User: A proline at the start of a helix marks the site this antibody Fv faces on a heavy-metal-associated domain-containing protein from an unclassified Halobacillus.

The target is: MKEMTLKVKEITGPSDKDIITDNLAAVWGVRSTKVNAPLGEVTISYNEEAASRVDIEQAVKNAGFTLI

The starting Fv is: VH: EVKLVESGGGLVQPGGSLRLSCATSGFTFGDYLMAWVRQPPGKALEWLAFIWSKLSDSTTDYSASVKGRFTISRDNSQSILYLQMNTLRAEDSATYYCARWPSYKNPDSYWGQGTLVTVSA VL: QVLMTQTPLSLPVSLGDQASISCRSSQSLLVSKGFSALEWYLQKPGQSPKLLIYKASNRASGVPDRFSGSGSGTDFTLKISRVEAEDLGVYYCFQDRFMSATFGGGTKLEIK

The two are predicted to dock like this:
């Protein structure tokens, strides 16, 4: 079980948090997602044997958000 | 059957504190986005706070009108939502509702019947 | 601060009429997934609010098809094709695209 923090451009409100969290929850191996909207940070707890960093980054991009 | 029941409202003096409770049943409480919304008598609804699911680390969001004075929290083992209200003012007088809030994947909404808070000298 | 302006404030109707209620946001409510973060609620006298419409145009479970939501971005409309007595009350739009999330001021649907 690992944790990573991604910097995400423009998380502006609760609807963005909901979209990001939902897209990450669909990734096999993701256990939890914590969004700090003012800082633009998304912290993911995940099983590294089930999901790679690339899988998690792609899920954020697929949600329509830009990684910094 | 989803049920939400608020309690803890009453009469309080300005500067005082109250803790509201929302007892829930009929769903897996920890999985859902929860909210507090208030309505002064004869006035519009005002959103106050969100608390996110257990899997979202129960992160919180607050309206500017209550940030720093009110604290939303949840007890997932007892299925109870709370609102701690400190430094109460006359403009905080309202009926307070708890709600299971619609989300991107779970668009259903359920509200309690409300509890009245009156802040008066 | 996002301003949510509802018009009209009061909408008197006869039963069976079509009703149309407007909600305007000072900023676009469009999200990255291409929908607008806009909901409609009905509050009947003495009752808690109930969700009617989410994502601007989707009816919530159990909501009759005489209710329809339309619009995108900043301008939104709720229509009731044939008003029934159970439809009377105050209608609110709501956005959570931005912090702080905001209800509109409400539109009271009432009998002439």
């Amino acid at each position: 079980m690992k944790e990573m923090t991604l910097k995400v451009k423009e998380i502006t409100g609760p609807s963005d948090k909901d979209i990001i969290t939902d897209n990450l929850a669909a990734v096999w191996g993701v256990r939890s997602t914590k969004v700090n909207a003012p800082l633009g940070e998304v912290t993911i707890s995940y099983n590294e044997e089930a999901a790679s960093r690339v899988d998690i980054e792609q899920a954020v991009k697929n949600a329509g958000f830009t990684l910094i | 059957e989803v049920k939400l029941v608020e309690s803890g409202g009453g009469l309080v003096q300005p500067g005082g504190s109250l803790r509201l409770s929302c007892a829930t049943s009929g769903f897996t409480f920890g999985d859902y986005l929860m909210a507090w919304v208030r309505q002064p008598p004869g006035k519009a609804l005002e959103w106050l706070a969100f608390i996110w699911s257990k899997l979202s680390d129960s992160t919180t969001d607050y309206s500017a009108s209550v940030k720093g004075r009110f604290t939303i929290s949840r007890d997932n083992s007892q299925s109870i939502l709370y609102l701690q209200m400190n430094t109460l003012r006359a403009e905080d007088s309202a009926t307070y509702y708890c709600a299971r809030w619609p989300s991107y994947k779970n668009p259903d909404s359920y509200w309690g019947q409300g509890t009245l808070v009156t802040v008066s000298a | 601060q996002v301003l949510m302006t509802q018009t009209p404030l009061s909408l008197p109707v006869s039963l069976g009429d079509q009703a149309s209620i407007s909600c305007r946001s000072s900023q676009s409510l469009l999200v990255s997934k291409g929908f607008s973060a806009l909901e409609w609620y009905l509050q009947k006298p003495g009752q808690s609010p109930k969700l009617l419409i989410y994502k601007a145009s989707n009816r919530a479970s159990g909501v009759p098809d005489r209710f329809s939501g339309s619009g995108s971005g900043t301008d939104f409309t709720l229509k009731i094709s044939r008003v029934e007595a159970e439809d009377l009350g105050v209608y609110y739009c709501f956005q959570d695209r931005f912090m702080s999330a905001t209800f509109g001021g409400g539109t009271k649907l009432e009998i002439k």

How do they meet?

Expert: All structures and binding effects here are computed and would need experiments to confirm. Numbering is sequential along each chain, with H: and L: marking the antibody's heavy and light chains and target residues unprefixed. H:Phe50 and H:Trp52 pack on that proline, Pro14. CDR-L3 follows Thr12 to Asp16, CDR-H2 reaches Thr33 and Lys34, and CDR-H3 and CDR-L1 meet the helix around Asp18 and Ile19.

User: H:Asp57→Asn with L:Arg97→Phe: good or bad idea?

Expert: Bad idea; predicted binding drops sharply. H:Asp57 lies against Lys34, while L:Arg97 hydrogen-bonds to Thr12 and forms a salt bridge with Asp16. Removing both charges may spoil that pairing, but the variant has no reliable pose to inspect.

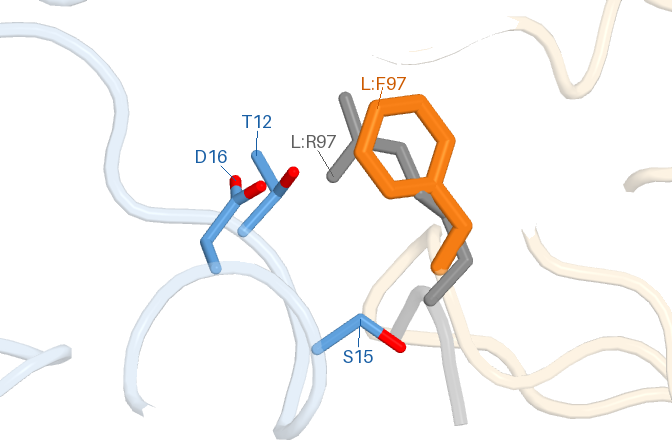
L:Arg97→Phe near Thr12 and Asp16, with the old side chain gray, the new orange and target residues blue. These views use one predicted model apiece and draw its polar contacts as dashes; the text follows the consensus of the predictions, so the two can differ.

User: Is my colleague right to expect poorer binding from H:Phe50→Tyr, H:Leu55→Asn, L:Ser32→Val and L:Met99→Arg?

Expert: Yes, far poorer, by prediction, and the pose becomes uncertain. H:Phe50 and L:Met99 both touch Pro14, whose nonpolar ring probably dislikes polar neighbors. Valine also lacks the hydroxyl that L:Ser32 offers Ala63's backbone. H:Leu55 binds Thr33 through its backbone, so its role is less clear.

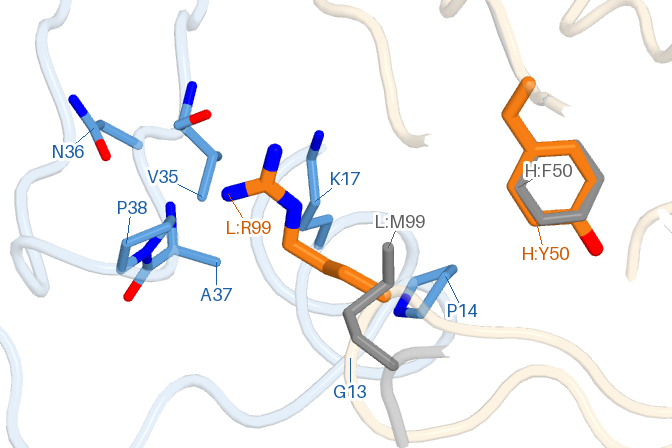
L:Met99→Arg and H:Phe50→Tyr around Pro14, overlaid on the earlier pose.

User: Weaker or stronger: H:Tyr104→Leu, H:Lys105→Arg, L:Arg97→Gln and L:Phe98→Tyr?

Expert: Much weaker in the prediction, with no dependable pose. The heavy-chain positions originally sit by Asp22 and the light-chain pair by Thr12. Glutamine cannot keep the salt bridge to Asp16, but four simultaneous mutations obscure the cause.

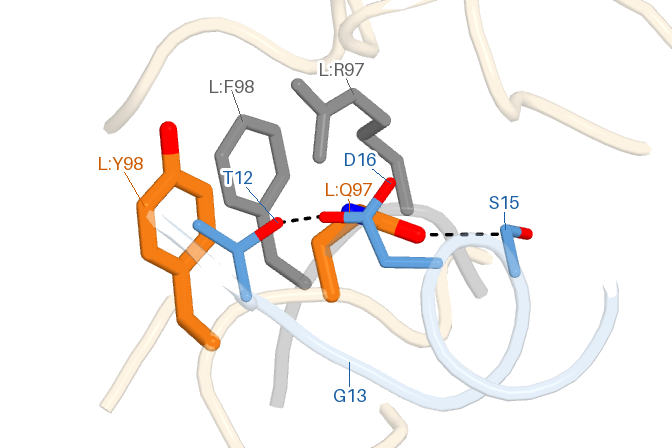
L:Arg97→Gln and L:Phe98→Tyr beside Thr12 and Asp16.

User: I'm curious whether H:Ser103→Pro with L:Arg97→Tyr holds the target more firmly.

Expert: No, far less firmly, as modelled, and its placement is unresolved. H:Ser103 only grazes Asp18, but proline could distort CDR-H3. Tyrosine, meanwhile, removes the positive charge facing Asp16.

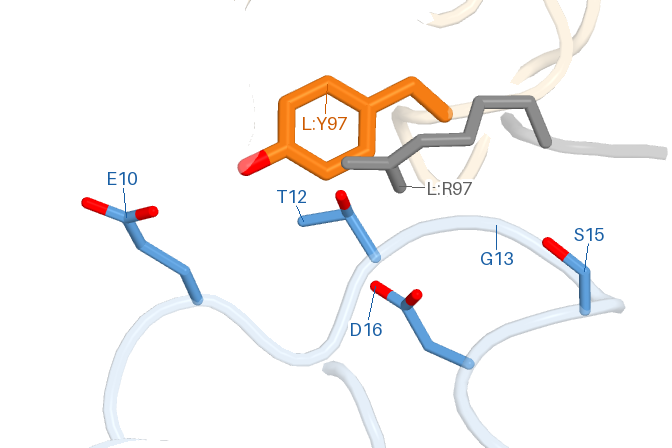
L:Arg97→Tyr near Thr12 and Asp16.

User: Which way does predicted affinity move with H:Ser56→Leu, H:Asp57→Ser, L:Asp96→Ser and L:Arg97→Asn?

Expert: Downward, the prediction says. H:Leu56 gains packing on Thr21, H:Ser57 trades Lys34 for a hydrogen bond to Thr33's backbone, and L:Ser96 adds one to Ser15. L:Asn97 keeps the bonds to Thr12 and Gly13 but loses the Asp16 salt bridge, and L:Ser32 releases Ala63. The gains apparently fail to cover the losses.

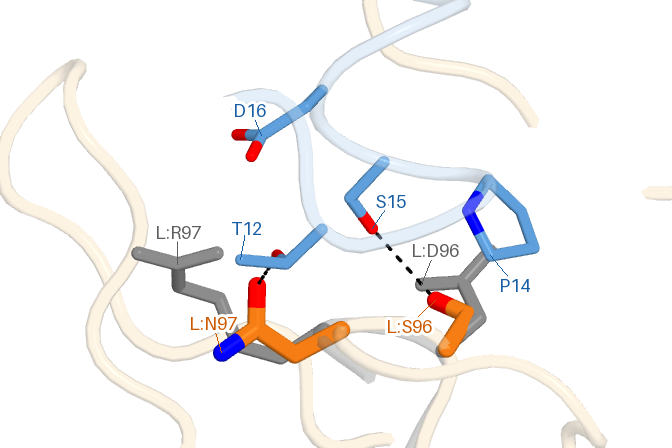
L:Arg97→Asn and L:Asp96→Ser beside Thr12, Ser15 and Asp16.

User: Would H:Tyr104→Leu with L:Lys33→Ser strengthen the grip?

Expert: Yes, it strengthens predicted binding, and this becomes the running best. H:Leu104 keeps the backbone hydrogen bond to Asp18 and the contact with Asp22, adding packing on Asp18 and Ile19. Its branched, nonpolar side chain plausibly suits Ile19. L:Ser33 only brushes Ile19 and Ala63, where lysine packed. L:Arg97 loses its salt bridge and a hydrogen bond to Thr12, so neither seems indispensable.

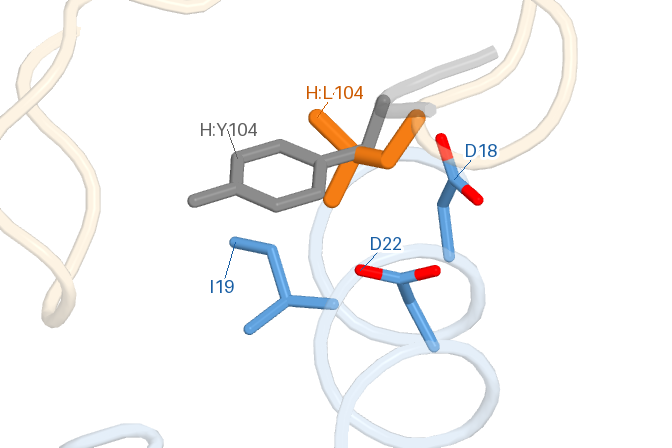
H:Tyr104→Leu beside Asp18, Ile19 and Asp22.

User: Good or bad idea: H:Ser58→Asp, H:Leu104→Phe, L:Phe98→Tyr and L:Met99→Gln?

Expert: Bad; computed affinity falls steeply and no clear pose emerges. Phenylalanine may fit the helix less well than leucine, and glutamine puts a polar group where methionine covers Pro14. H:Ser58 has no lasting target contact, while L:Phe98 rests on Thr12.

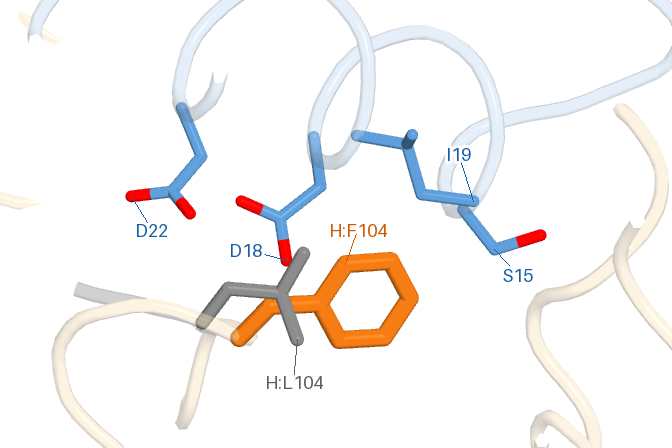
H:Leu104→Phe near Asp18, Ile19 and Asp22, overlaid on the earlier pose.

User: My colleague expects L:Asp96→Ile with L:Arg97→Leu to trail the running best. True?

Expert: Yes, predicted binding is far worse, without a trustworthy pose. These residues bond to Thr12, Gly13 and Ser15 through their backbones. Two greasy side chains might unsettle that loop or suit its polar surroundings poorly.

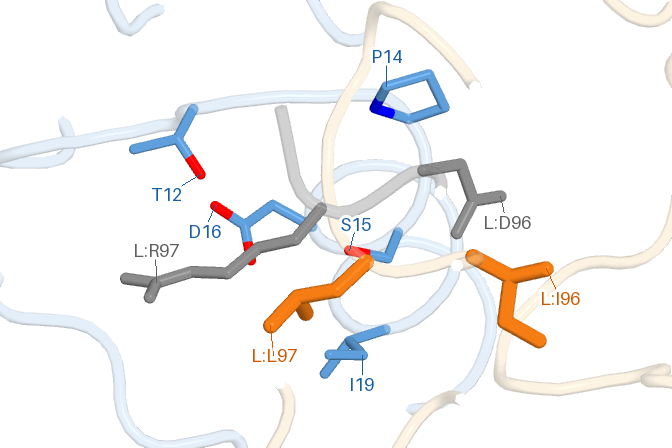
L:Arg97→Leu and L:Asp96→Ile near Thr12, Ser15 and Asp16, overlaid on the earlier pose.

User: Weaker or stronger with H:Ser56→Thr and L:Phe98→Tyr?

Expert: Much weaker, by computation, with the pose in doubt. H:Ser56 skims Thr21, Thr33 and Lys34, and L:Phe98 packs on Thr12. These contacts don't explain why an added methyl and hydroxyl cost so much.

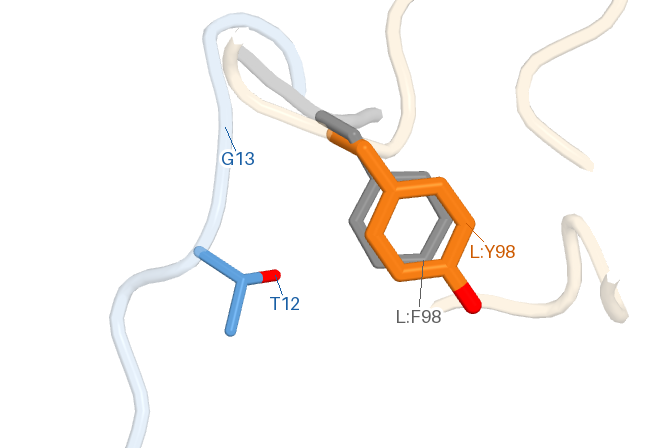
L:Phe98→Tyr beside Thr12 and Gly13.

User: I wonder whether H:Lys105→Gln with L:Val31→Phe leaves the target more firmly bound.

Expert: No, much less firmly in the model, which settles on no pose. L:Val31 already meets Ile19, so a ring could crowd it. Glutamine also removes a positive charge at the fringe of Asp22.

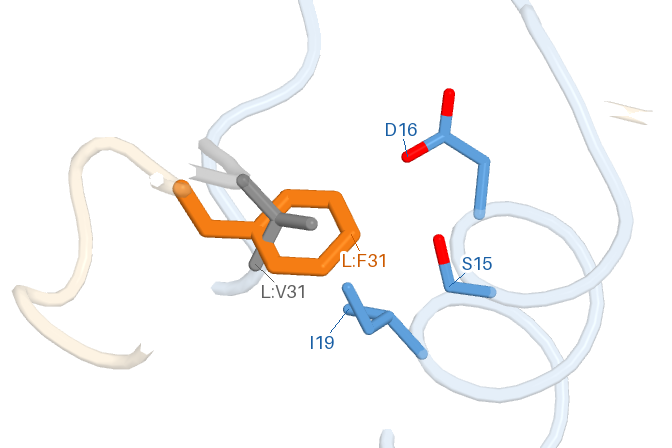
L:Val31→Phe near Ile19, overlaid on the earlier pose.

User: Where does predicted affinity go with H:Leu55→Trp and L:Ser32→Gly?

Expert: Far downward, as computed, leaving the pose uncertain. Bulky tryptophan might disturb H:Leu55's backbone bond with Thr33. Glycine removes the hydroxyl that reaches Ala63 and may loosen CDR-L1.

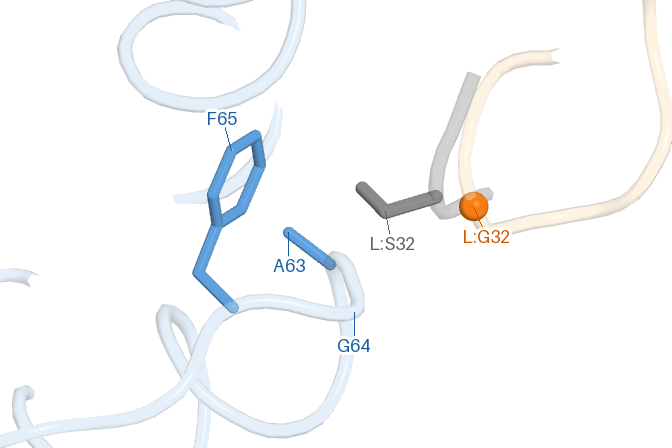
L:Ser32→Gly near Ala63 and Gly64, overlaid on the earlier pose.

User: Would H:Thr59→Pro with H:Ser103→Thr tighten the hold?

Expert: No, the predicted grip weakens greatly. H:Thr59 hydrogen-bonds to Lys17 and packs on Lys34, whereas proline merely grazes Lys17 and Val35. H:Leu55 also loses its backbone bond with Thr33, suggesting that CDR-H2 shifts. H:Thr103 packs more closely on Asp18, evidently without compensating.

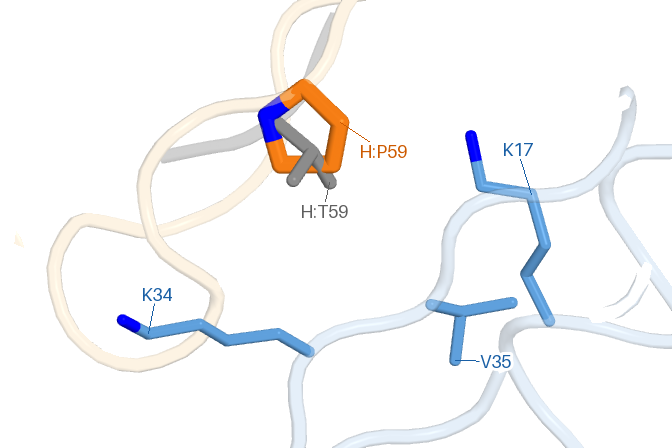
H:Thr59→Pro near Lys17, Lys34 and Val35.

User: L:Phe98→Tyr plus L:Met99→Phe: good idea or bad?

Expert: Good idea; predicted affinity rises, making this the running best. Where methionine packs only on Pro14, L:Phe99 spreads across Thr12, Gly13, Pro14 and Ala37 and makes a backbone bond with Thr12. A flat ring plausibly suits these small residues. L:Tyr98 still rests on Thr12. L:Arg97 regains the Asp16 salt bridge and bonds to Thr12 by side chain instead of backbone. Neither mutation is isolated, though position 99 changes its contacts more.

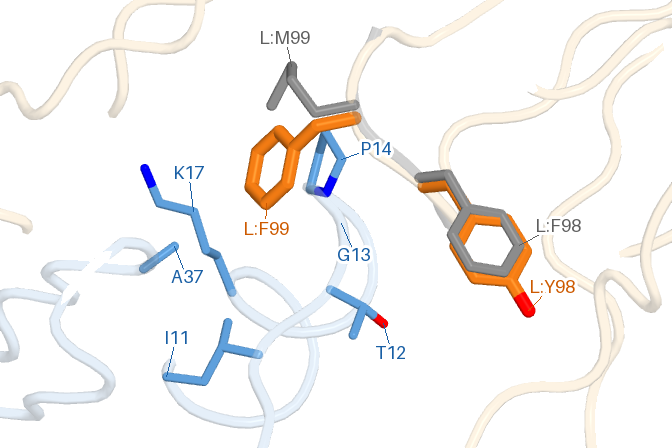
L:Met99→Phe and L:Phe98→Tyr by Thr12, Gly13, Pro14 and Ala37.

User: Is poorer binding predicted for H:Asp57→Glu, H:Thr59→Met, H:Leu104→Val and L:Phe99→Met, as my colleague thinks?

Expert: Yes, it is predicted to be far poorer, with no convincing pose. The variant gives up the ring over Pro14 and the hydroxyl bonded to Lys17. It also shortens the side chain facing Ile19 and lengthens the acid now paired with Lys34. Any of these could contribute.

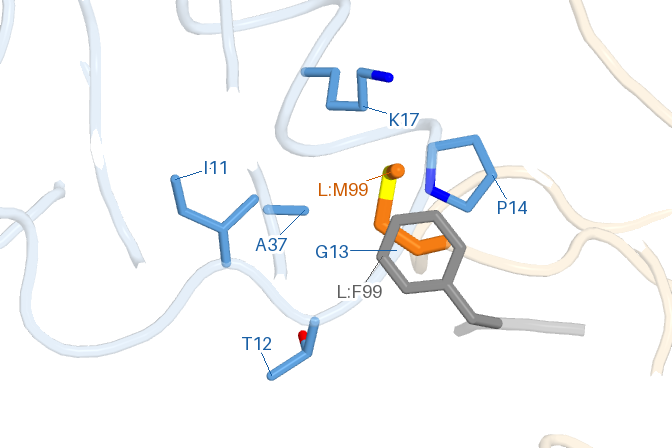
L:Phe99→Met near Pro14 and Ala37, overlaid on the earlier pose.

User: Weaker or stronger after restoring H:Leu104→Tyr and L:Tyr98→Phe?

Expert: Weaker, according to the prediction. H:Tyr104 gains a hydrogen bond to Ser15 and keeps Asp18 and Ile19, but leaves Asp22. L:Phe98 still touches Thr12, and L:Ser32 switches its bond from Ala63 to Gly64. Leucine may fit the helix better, although the lost hydroxyl at position 98 could matter too.

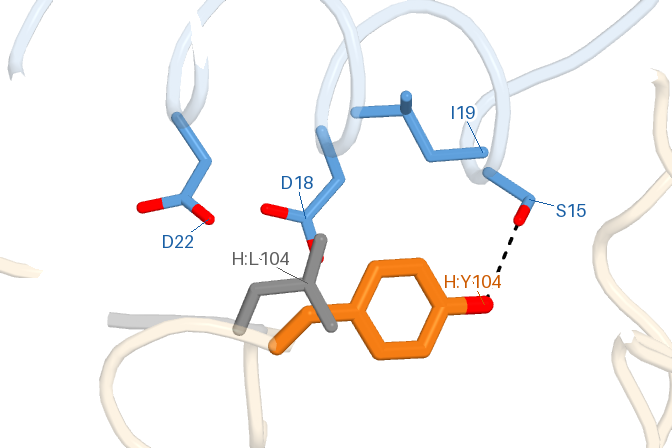
H:Leu104→Tyr among Ser15, Asp18, Ile19 and Asp22.

User: I'm curious whether H:Asp57→Trp, H:Lys105→Arg, L:Val31→Thr and L:Ser33→Ala give a firmer hold.

Expert: Yes, a firmer one is predicted, and all four carry into the running best. H:Trp57 gives up the Lys34 salt bridge but still packs on that lysine and hydrogen-bonds to the target's Ser32. Its indole offers both a broad face and a donor, which may suit this strand. L:Thr31 keeps contact with Ile19, L:Ala33 now packs there too, and H:Arg105 only skims Asp22 and Ala25. The credit belongs to the combination.

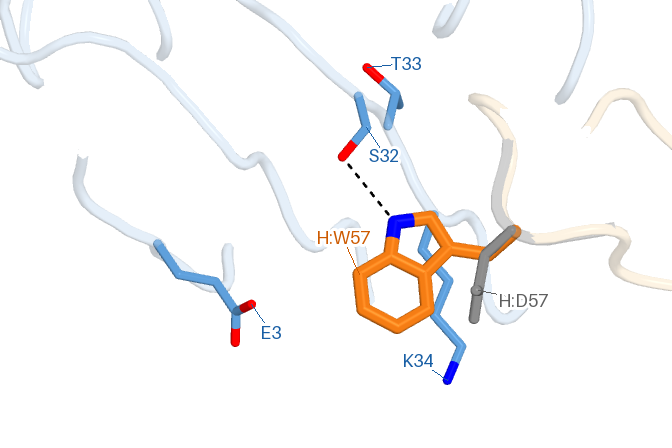
H:Asp57→Trp beside the target's Ser32, Thr33 and Lys34.

User: Which direction does predicted affinity take with L:Asp96→Leu and L:Phe99→Ser?

Expert: Downward, in the model. L:Leu96 preserves the packing on Pro14 and the backbone bonds to Ser15. L:Ser99, however, scarcely reaches Gly13 and Pro14, losing Ala37 and the backbone bond with Thr12. The missing ring is the likelier cause.

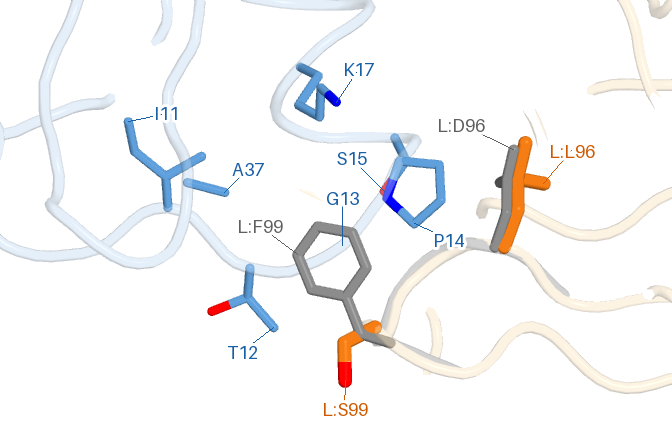
L:Phe99→Ser and L:Asp96→Leu around Pro14, Ser15 and Ala37.

User: Would L:Ser32→Ala with L:Asp96→Ala strengthen binding?

Expert: No, predicted binding stays roughly level, so the running best stands. L:Ala96 retains aspartate's contacts with Pro14 and Ser15, suggesting that the backbone does the work. L:Ala32 loses the Ala63 hydrogen bond but packs on Phe65 as well as Gly64, and H:Arg105 gains a bond to Asp22's backbone.

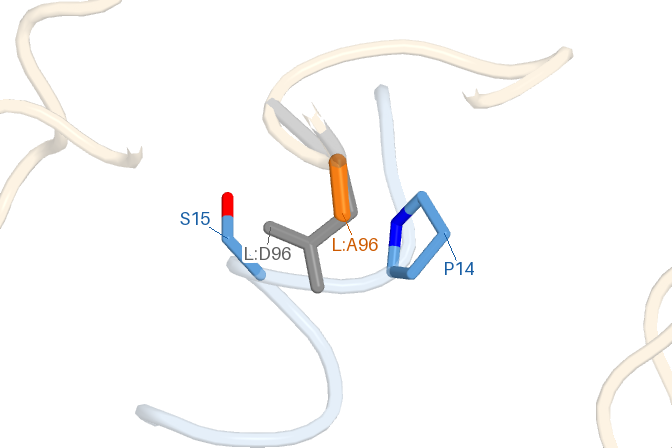
L:Asp96→Ala beside Pro14 and Ser15.

User: Which design is best overall, and what does this target want?

Expert: The best carries H:Asp57→Trp, H:Tyr104→Leu, H:Lys105→Arg, L:Val31→Thr, L:Lys33→Ala, L:Phe98→Tyr and L:Met99→Phe. It is predicted to bind far better than the start, with a confidently modelled interface.

Its sequence is: VH: EVKLVESGGGLVQPGGSLRLSCATSGFTFGDYLMAWVRQPPGKALEWLAFIWSKLSWSTTDYSASVKGRFTISRDNSQSILYLQMNTLRAEDSATYYCARWPSLRNPDSYWGQGTLVTVSA VL: QVLMTQTPLSLPVSLGDQASISCRSSQSLLTSAGFSALEWYLQKPGQSPKLLIYKASNRASGVPDRFSGSGSGTDFTLKISRVEAEDLGVYYCFQDRYFSATFGGGTKLEIK

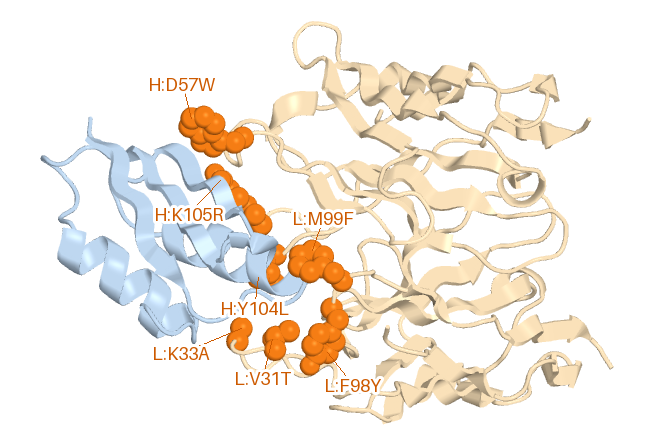
The final complex, with the target pale blue, the binder pale orange and side chains that differ from the start as orange spheres.

The predictions favor aromatic rings around Pro14, from H:Phe50, H:Trp52 and L:Phe99. Along Asp18, Ile19 and Asp22 they favor H:Leu104, with compact L:Thr31 and L:Ala33 joining L:Phe35 on Ile19. H:Trp57 covers Lys34, while the H:Thr59 hydroxyl and H:Asp61 carboxylate hold Lys17. L:Arg97 faces Thr12 and Asp16, and every variant replacing it fares worse. Backbone bonds from H:Leu55 to Thr33 and L:Asp96 to Ser15 complete the fit, though position 96 accepts alanine in the combination tried.

The predictions discourage small or polar residues at L:Phe99, proline at H:Thr59 or H:Ser103, and a ring at L:Val31. Because every variant combines mutations, each of these preferences remains an inference.